Client: The target is a phosphoesterase from Eubacteriaceae.

Target sequence: MASMKRIGVVSDSHGNIMNLQNAVLAMGEVDAIFHLGDYVRDAKKINVWSKVPVYWIRGNCDMGDSEGVELAKIKIAGKTIMACHGHLFGVKQDLAPLLCRGMEEKVDAVLFGHTHHTFIGEEEGILLLNPGALIGGHYSDAPSYAIVTIDRDEIAGEIHSLNQ

Starting minibinder: RKMTYDELAEAGNKALEEVEKNLSPDDDWLQLPDAKEDGVTIWIYVLRGNKWELVLEVYKKKENQ

Folding the sequences together gives this model.
């Protein structure tokens, strides 16, 4: 247990600060949080509720924001994770470009958003994970977040709905 | 024009190669590009003890039209 790392993953809050707060509180103890964009300005509020490191990814709706990054990589507990919003890889149409990029980068996982739909799958030894969106409403299923767990031997993801 | 994901990834990977010369396979690191008005800055941090230590900062200017 002490060697396991937990990373919280949220995306596409689109100004729904209530759902963002609820997701941060519901995920419990984590070692870091990634917000995958839309909007970075929402992600900046996470430290009000959690003292862990927070990493902000710029989404397609964040083009005027000078903060946040468009692509991040982290190596932690022996695993490498690439995080992006996904819009420049065409993830609404096809995940193959994103998967190919993950293979070129030799990562163990790729985190993405943009589609407002959850996704978890593994191809070519790479975990592909979309935590879904926090915006809510009729264009999305229940607001959701993800937990990525990492121990020495494997990396895994879990999707959690806020309405469960 | 703005940088593509390929250009950002290439810049970050090049910066990482420089840092990795002095790392063990067990070292944790974090790579962050940060967009600026005229380019991108790549930061590389390495976890030392319980703190992220900045070990490399490199600037990549956007290509001129």
């Amino acid at each position: 247990m002490a060697s396991m790392k937990r990373i919280g993953v949220v995306s596409d809050s689109h100004g729904n600060i209530m759902n963002l707060q609820n997701a941060v509180l519901a995920m419990g103890e984590v070692d870091a949080i990634f917000h995958l964009g839309d909007y970075v300005r929402d992600a900046k509020k996470i430290n009000v509720w959690s003292k862990v490191p927070v990493y902000w990814i710029r989404g397609n709706c964040d083009m005027g924001d000078s903060e946040g990054v468009e692509l991040a990589k982290i190596k932690i507990a022996g695993k490498t994770i690439m995080a992006c919003h996904g819009h420049l890889f065409g993830v609404k149409q096809d995940l193959a470009p994103l998967l190919c990029r993950g293979m070129e980068e030799k990562v163990d996982a790729v985190l993405f958003g943009h589609t407002h739909h959850t996704f978890i799958g593994e191809e070519e030894g790479i975990l592909l994970l979309n935590p879904g969106a926090l915006i809510g409403g009729h264009y999305s299923d229940a607001p959701s977040y993800a937990i990525v767990t990492i121990d020495r031997d494997e990396i895994a993801g879990e999707i959690h709905s806020l309405n469960q | 024009r703005k940088m593509t994901y390929d250009e950002l990834a290439e810049a970050g990977n090049k910066a990482l190669e420089e840092v990795e010369k002095n790392l063990s396979p067990d070292d944790d690191w974090l790579q962050l590009p940060d967009a600026k008005e005229d380019g991108v800055t790549i930061w590389i941090y390495v976890l030392r003890g319980n703190k992220w230590e900045l070990v490399l900062e490199v600037y990549k200017k956007k290509e001129n039209q």

Every structure and binding effect here is a computed prediction, not a measurement.

The first candidate has alanine in place of the binder's Tyr5, a helix residue that packs against the target's Glu70, Leu71, Leu88 and Phe89 and hydrogen-bonds to the Glu70 backbone. Is it a stronger binder?

Consultant: No, it is predicted to be weaker, with no reliable binding position. A methyl group is probably too small to cover that largely hydrophobic patch. The starting design remains the parent, the design we build on.

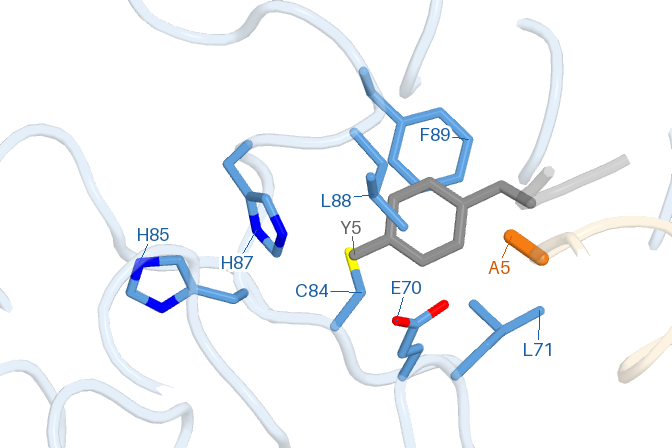
Alanine in place of Tyr5 near the target's Glu70, Leu71, Leu88 and Phe89, with old side chains gray, new ones orange and target residues blue. Dashes in these pictures mark polar contacts in a single prediction; the text follows the consensus of the predictions, so the two can differ.

Client: The binder's Leu30, in its first strand, rests against the target's Tyr55 and Ile74. Is glycine there a downgrade?

Consultant: Yes, a predicted downgrade. Gly30 only grazes the target's Lys73 and Ile74. The binder's Leu32 picks up the target's Tyr55 and Ala72, but that apparently cannot offset losing a hydrophobic side chain and loosening the strand.

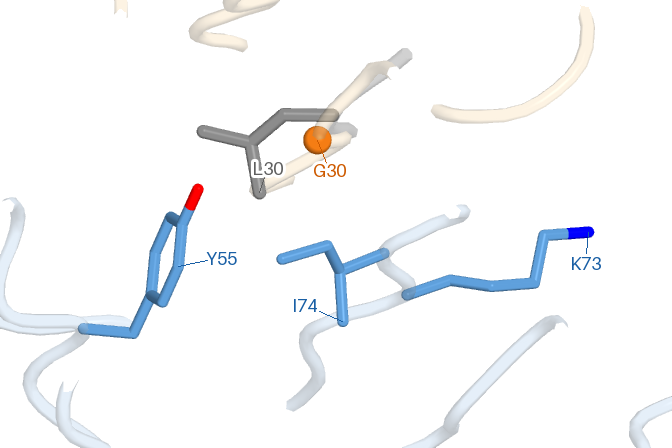
Glycine in place of Leu30, with the target's Tyr55, Lys73 and Ile74.

Client: The binder's Ala9 just brushes the target's Leu71, Arg101 and Glu105. Does phenylalanine in its place improve affinity?

Consultant: Yes, predicted affinity improves, and this becomes the parent. Phe9 packs against all three and the target's Met82. The ring likely fills space that alanine leaves empty, outweighing the lost contacts between the binder's Tyr5 and the target's Glu70.

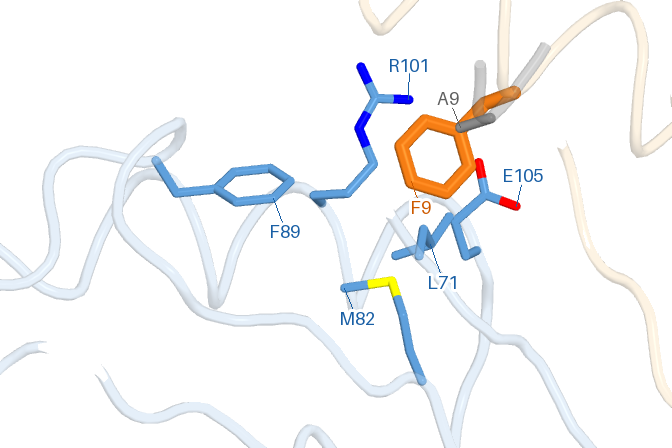
Phenylalanine in place of Ala9, with the target's Leu71, Met82, Arg101 and Glu105.

Client: The binder's Tyr5 now lies against the target's Leu88 and Phe89. How does arginine in its place affect recognition?

Consultant: Modelled recognition looks essentially the same, so the parent stays. Arg5 keeps both contacts and hydrogen-bonds to the Leu88 backbone, while the binder's Phe9 reaches Phe89. Arginine's long hydrocarbon stem can probably stand in for the ring.

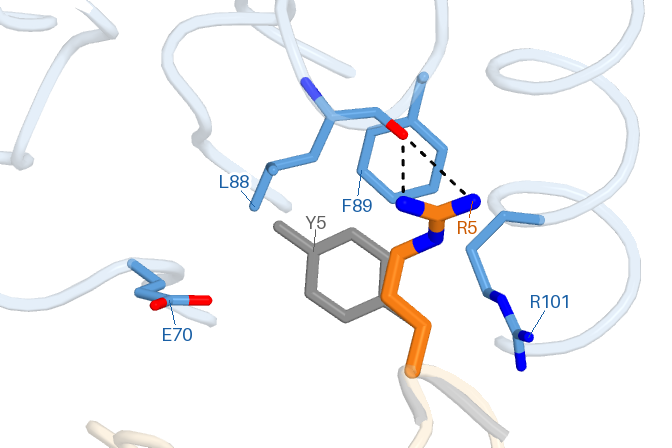
Arginine in place of Tyr5, with the target's Leu88 and Phe89.

Client: Take threonine in place of that Tyr5, together with histidine in place of Phe9, which contacts the target's Leu71, Met82, Arg101 and Glu105. Does this raise, lower or preserve binding?

Consultant: It lowers predicted binding sharply. Thr5 holds only the target's Phe89. His9 hydrogen-bonds to Arg101 and Glu105 but loses Met82, and the binder's Pro33 leaves the target's Leu71. Polar bonds seem a poor trade for hydrophobic packing here, though neither change can be blamed alone.

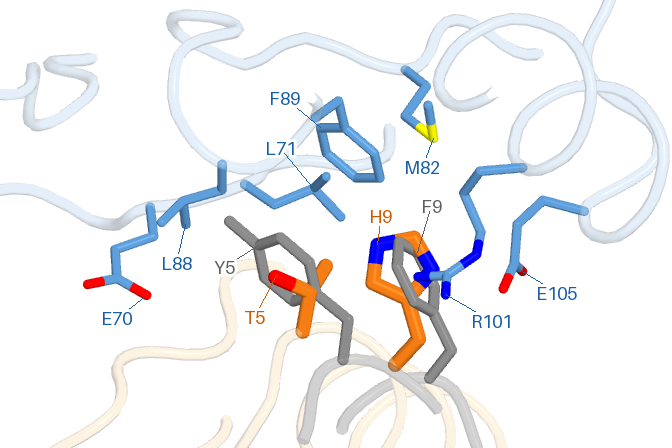
Threonine in place of Tyr5 and histidine in place of Phe9, with the target's Leu71, Met82, Leu88, Phe89, Arg101 and Glu105.

Client: The binder's loop residue Asp28 sits against the target's Lys75 and Ile76 and hydrogen-bonds to the backbone of Ala77. What consequence does arginine in its place have?

Consultant: Predicted binding becomes far weaker, with no dependable placement on the target. Arginine probably cannot accept that hydrogen bond as a carboxylate can, and it brings positive charge toward Lys75.

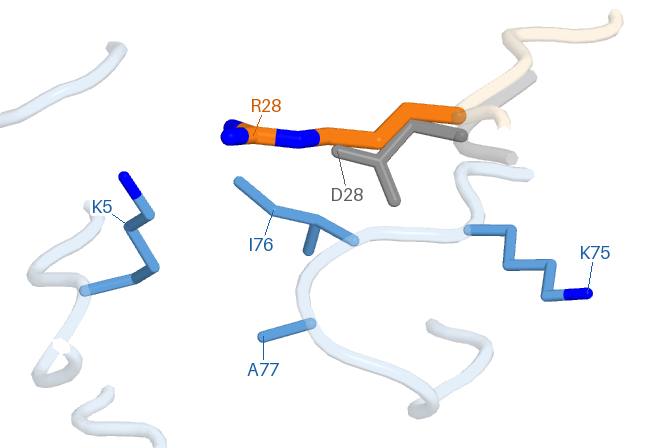
Arginine in place of Asp28, with the target's Lys5, Lys75, Ile76 and Ala77.

Client: Next is glutamate in place of the binder's Phe9, with tryptophan in place of Gln31, which touches the target's Lys73 and pairs with its backbone. Is this a stronger binder?

Consultant: No, it is predicted to be much weaker, and its position is uncertain. Burying an acid where the ring meets the target's Leu71 and Met82, beside Glu105, could be costly, but the bulky tryptophan may contribute too.

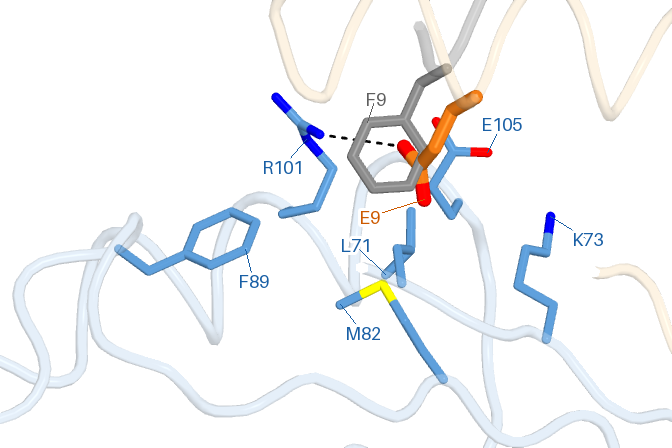
Glutamate in place of Phe9, with the target's Leu71, Met82, Arg101 and Glu105.

Client: Is leucine in place of the binder's Tyr5, against the target's Leu88 and Phe89, a downgrade?

Consultant: No, a predicted upgrade, and the new parent. Leu5 keeps both contacts, and the binder's Phe9 gains Phe89. Arginine allows that gain too without improving, so leucine's advantage may lie in being compact and wholly nonpolar while still large enough to cover the patch.

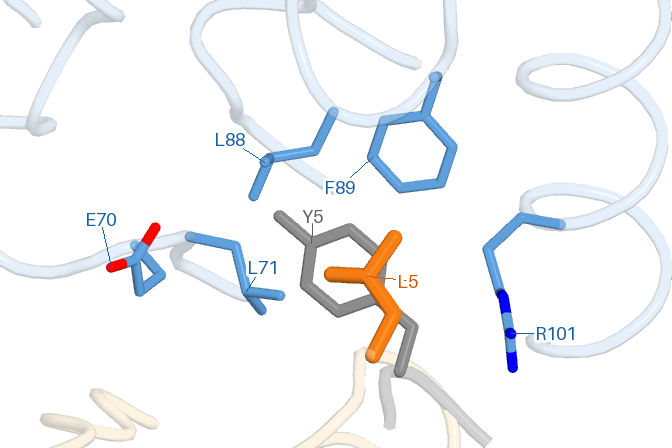
Leucine in place of Tyr5, with the target's Leu71, Leu88 and Phe89.

Client: The binder's Gln31 pairs with the backbone of the target's Lys73, and its Trp52 hydrogen-bonds to the target's Tyr55 and packs on Ile74. Does affinity improve with methionine in place of Gln31 and phenylalanine in place of Trp52?

Consultant: Yes, computed affinity improves, and both changes carry forward. Met31 keeps the pairing and lies against Lys73, plausibly along its hydrocarbon stem. Phe52 only skims Tyr55 and Ile74, and the binder's Phe9 slips off the target's Phe89. These contacts don't settle which change helps.

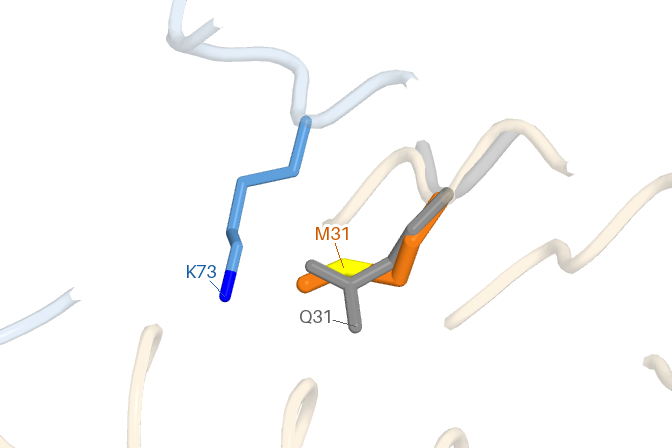
Methionine in place of Gln31, with the target's Lys73.

Client: The binder's Leu47, in its second strand, has no consistent target contact. How does lysine in its place affect recognition?

Consultant: Predicted recognition is essentially unchanged, so the parent stands. Lys47 comes near the target's Lys5, but the like charges appear to cost little, perhaps because water screens them.

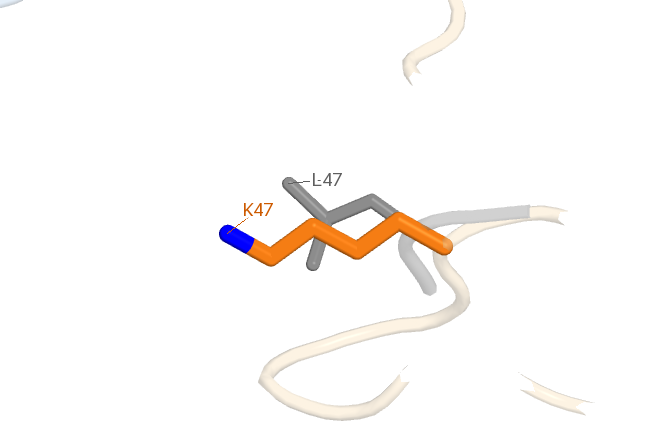
Lysine in place of Leu47, with no target residue close enough to draw.

Client: The binder's Trp29 packs along the target's Lys73, Ile74 and Lys75 and pairs with the Lys75 backbone, while its Leu30 meets Tyr55 and Ile74. Does aspartate in place of Trp29, with tryptophan in place of Leu30, raise, lower or preserve binding?

Consultant: It greatly lowers predicted binding, leaving no trustworthy arrangement. Aspartate removes a broad packing surface and favors strands poorly, while tryptophan may crowd position 30. Either could disrupt the pairing.

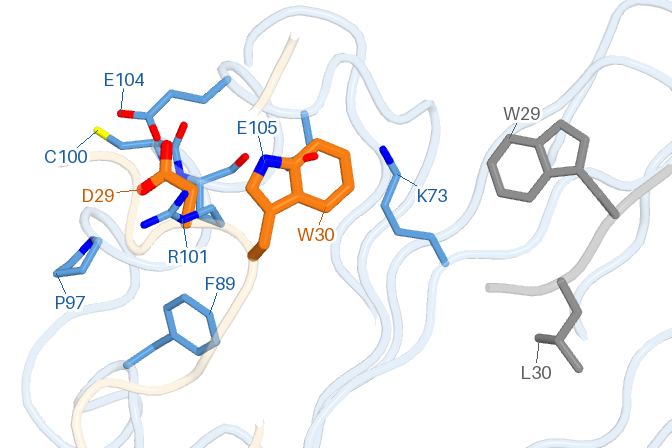
Aspartate in place of Trp29 and tryptophan in place of Leu30, laid onto the parent's pose, with target residues including Lys73, Arg101 and Glu105.

Client: What consequence does glycine in place of the binder's Asn22 have? That helix residue makes no lasting target contact.

Consultant: None is predicted, and the parent is retained. Gly22 makes no lasting contact either, so the position probably contributes little to the interface.

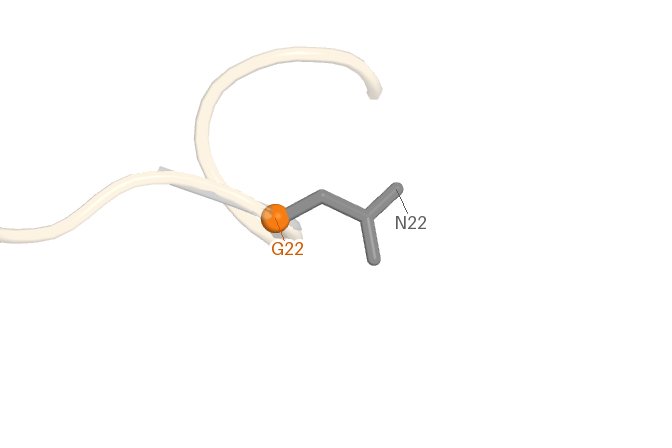
Glycine in place of Asn22, with no target residue near enough to show.

Client: The binder's Asp6 forms a salt bridge with the target's Arg101 but sits near Glu104. With proline in its place, and valine in place of Leu30 against the target's Tyr55 and Ile74, is the binder stronger?

Consultant: No, it is expected to bind about as well, and neither change is kept. Pro6 rests on Arg101, so losing the bridge may be balanced by relieving the repulsion. Val30 retains both contacts, unlike glycine, though the binder's Asp28 loses its packing against the target's Lys75.

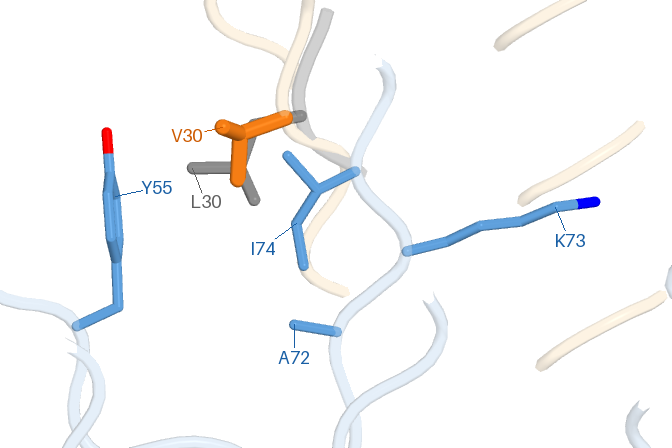
Valine in place of Leu30, with the target's Tyr55 and Ile74.

Client: The binder's Pro33, in the first strand, touches the target's Leu71. Is isoleucine in its place a downgrade?

Consultant: No, a predicted upgrade, and it becomes the parent. Ile33 keeps that packing and forms backbone hydrogen bonds with the target's Glu70 and Leu71. Proline lacks an amide hydrogen, so replacing it likely lets the strand pairing extend. The binder's Ala35 now meets the target's Glu70 and its Phe9 regains Phe89, although its Lys36 approaches the similarly charged Arg58 of the target.

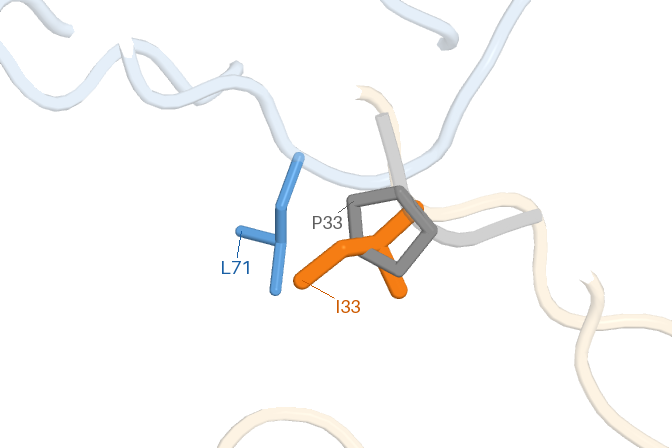
Isoleucine in place of Pro33, with the target's Leu71.

Client: Neither Lys2 nor Tyr59 of the binder has a stable target contact. Does affinity improve with arginine in place of Lys2 and phenylalanine in place of Tyr59?

Consultant: No, predicted affinity is steady, and the parent stays. Neither conservative replacement engages the target. The binder's Asp34 comes near the target's Glu70, with no apparent net penalty.

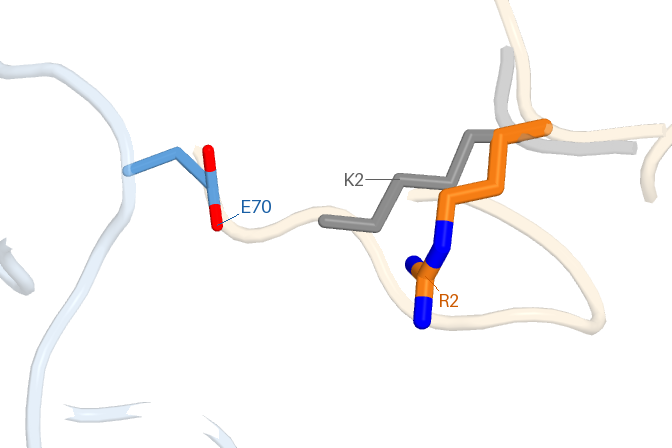
Arginine in place of Lys2, with the target's Glu70.

Client: The binder's Phe9 now contacts the target's Leu71, Met82, Phe89, Arg101 and Glu105. How does asparagine in its place affect recognition?

Consultant: Modelled recognition suffers, so phenylalanine stays. Asn9 touches only Glu105. This single change supports the inference that the site needs a large nonpolar side chain.

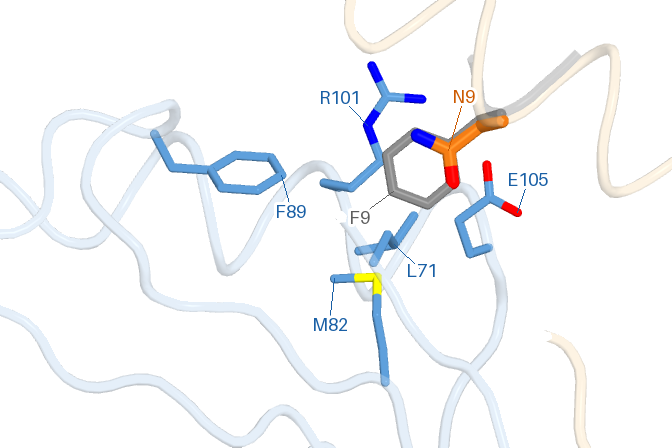
Asparagine in place of Phe9, with the target's Leu71, Met82, Phe89, Arg101 and Glu105.

Client: Consider glutamate in place of the binder's Asp28, which meets the target's Lys75, Ile76 and Ala77 backbone, plus lysine in place of the noncontacting Leu47. Does this raise, lower or preserve binding?

Consultant: It preserves predicted binding, and neither change is adopted. Glu28 reproduces aspartate's contacts, and Lys47 again nears the target's Lys5. Given the arginine result, an acidic group seems to matter more at position 28 than its exact length.

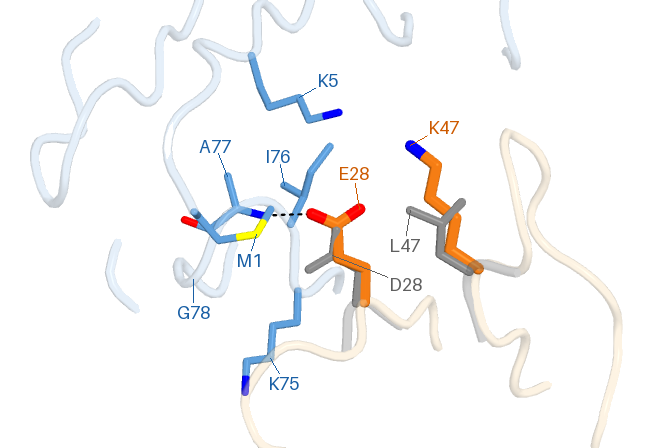
Glutamate in place of Asp28 and lysine in place of Leu47, with the target's Lys5, Lys75, Ile76 and Ala77.

Client: Which design is best overall?

Consultant: The one carrying Leu5, Phe9, Met31, Ile33 and Phe52. It is predicted to bind far better than the start, with a confidently modelled interface.

Its sequence: RKMTLDELFEAGNKALEEVEKNLSPDDDWLMLIDAKEDGVTIWIYVLRGNKFELVLEVYKKKENQ

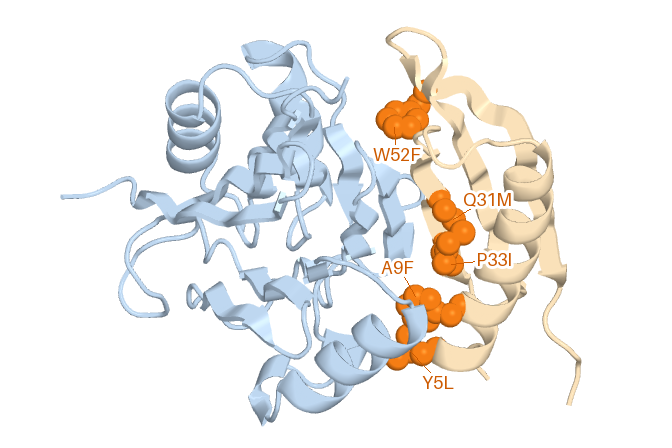
The final complex, with the target pale blue, the binder pale orange and side chains that differ from the start as orange spheres.

Client: What does this target want from a binder?

Consultant: The predictions favor two things. One is a helix with leucine at position 5 against the target's Leu88 and Phe89, and phenylalanine at 9 reaching Leu71, Met82 and Phe89. The binder's Asn13 adds hydrogen bonds to the target's Lys73 and Glu105, though it is never varied.

The other is a strand paired along the target's Glu70 to Lys75. The favored version has tryptophan at 29, a medium hydrophobic side chain at 30, methionine at 31 (tried only alongside Phe52) and isoleucine at 33, with an acid just before it at 28.

The predictions argue against small side chains at 5, small or polar ones at 9, positive charge at 28, glycine at 30, proline at 33, and aspartate at 29 combined with tryptophan at 30. The changes tried at the peripheral positions 2, 22, 47 and 59 make little predicted difference.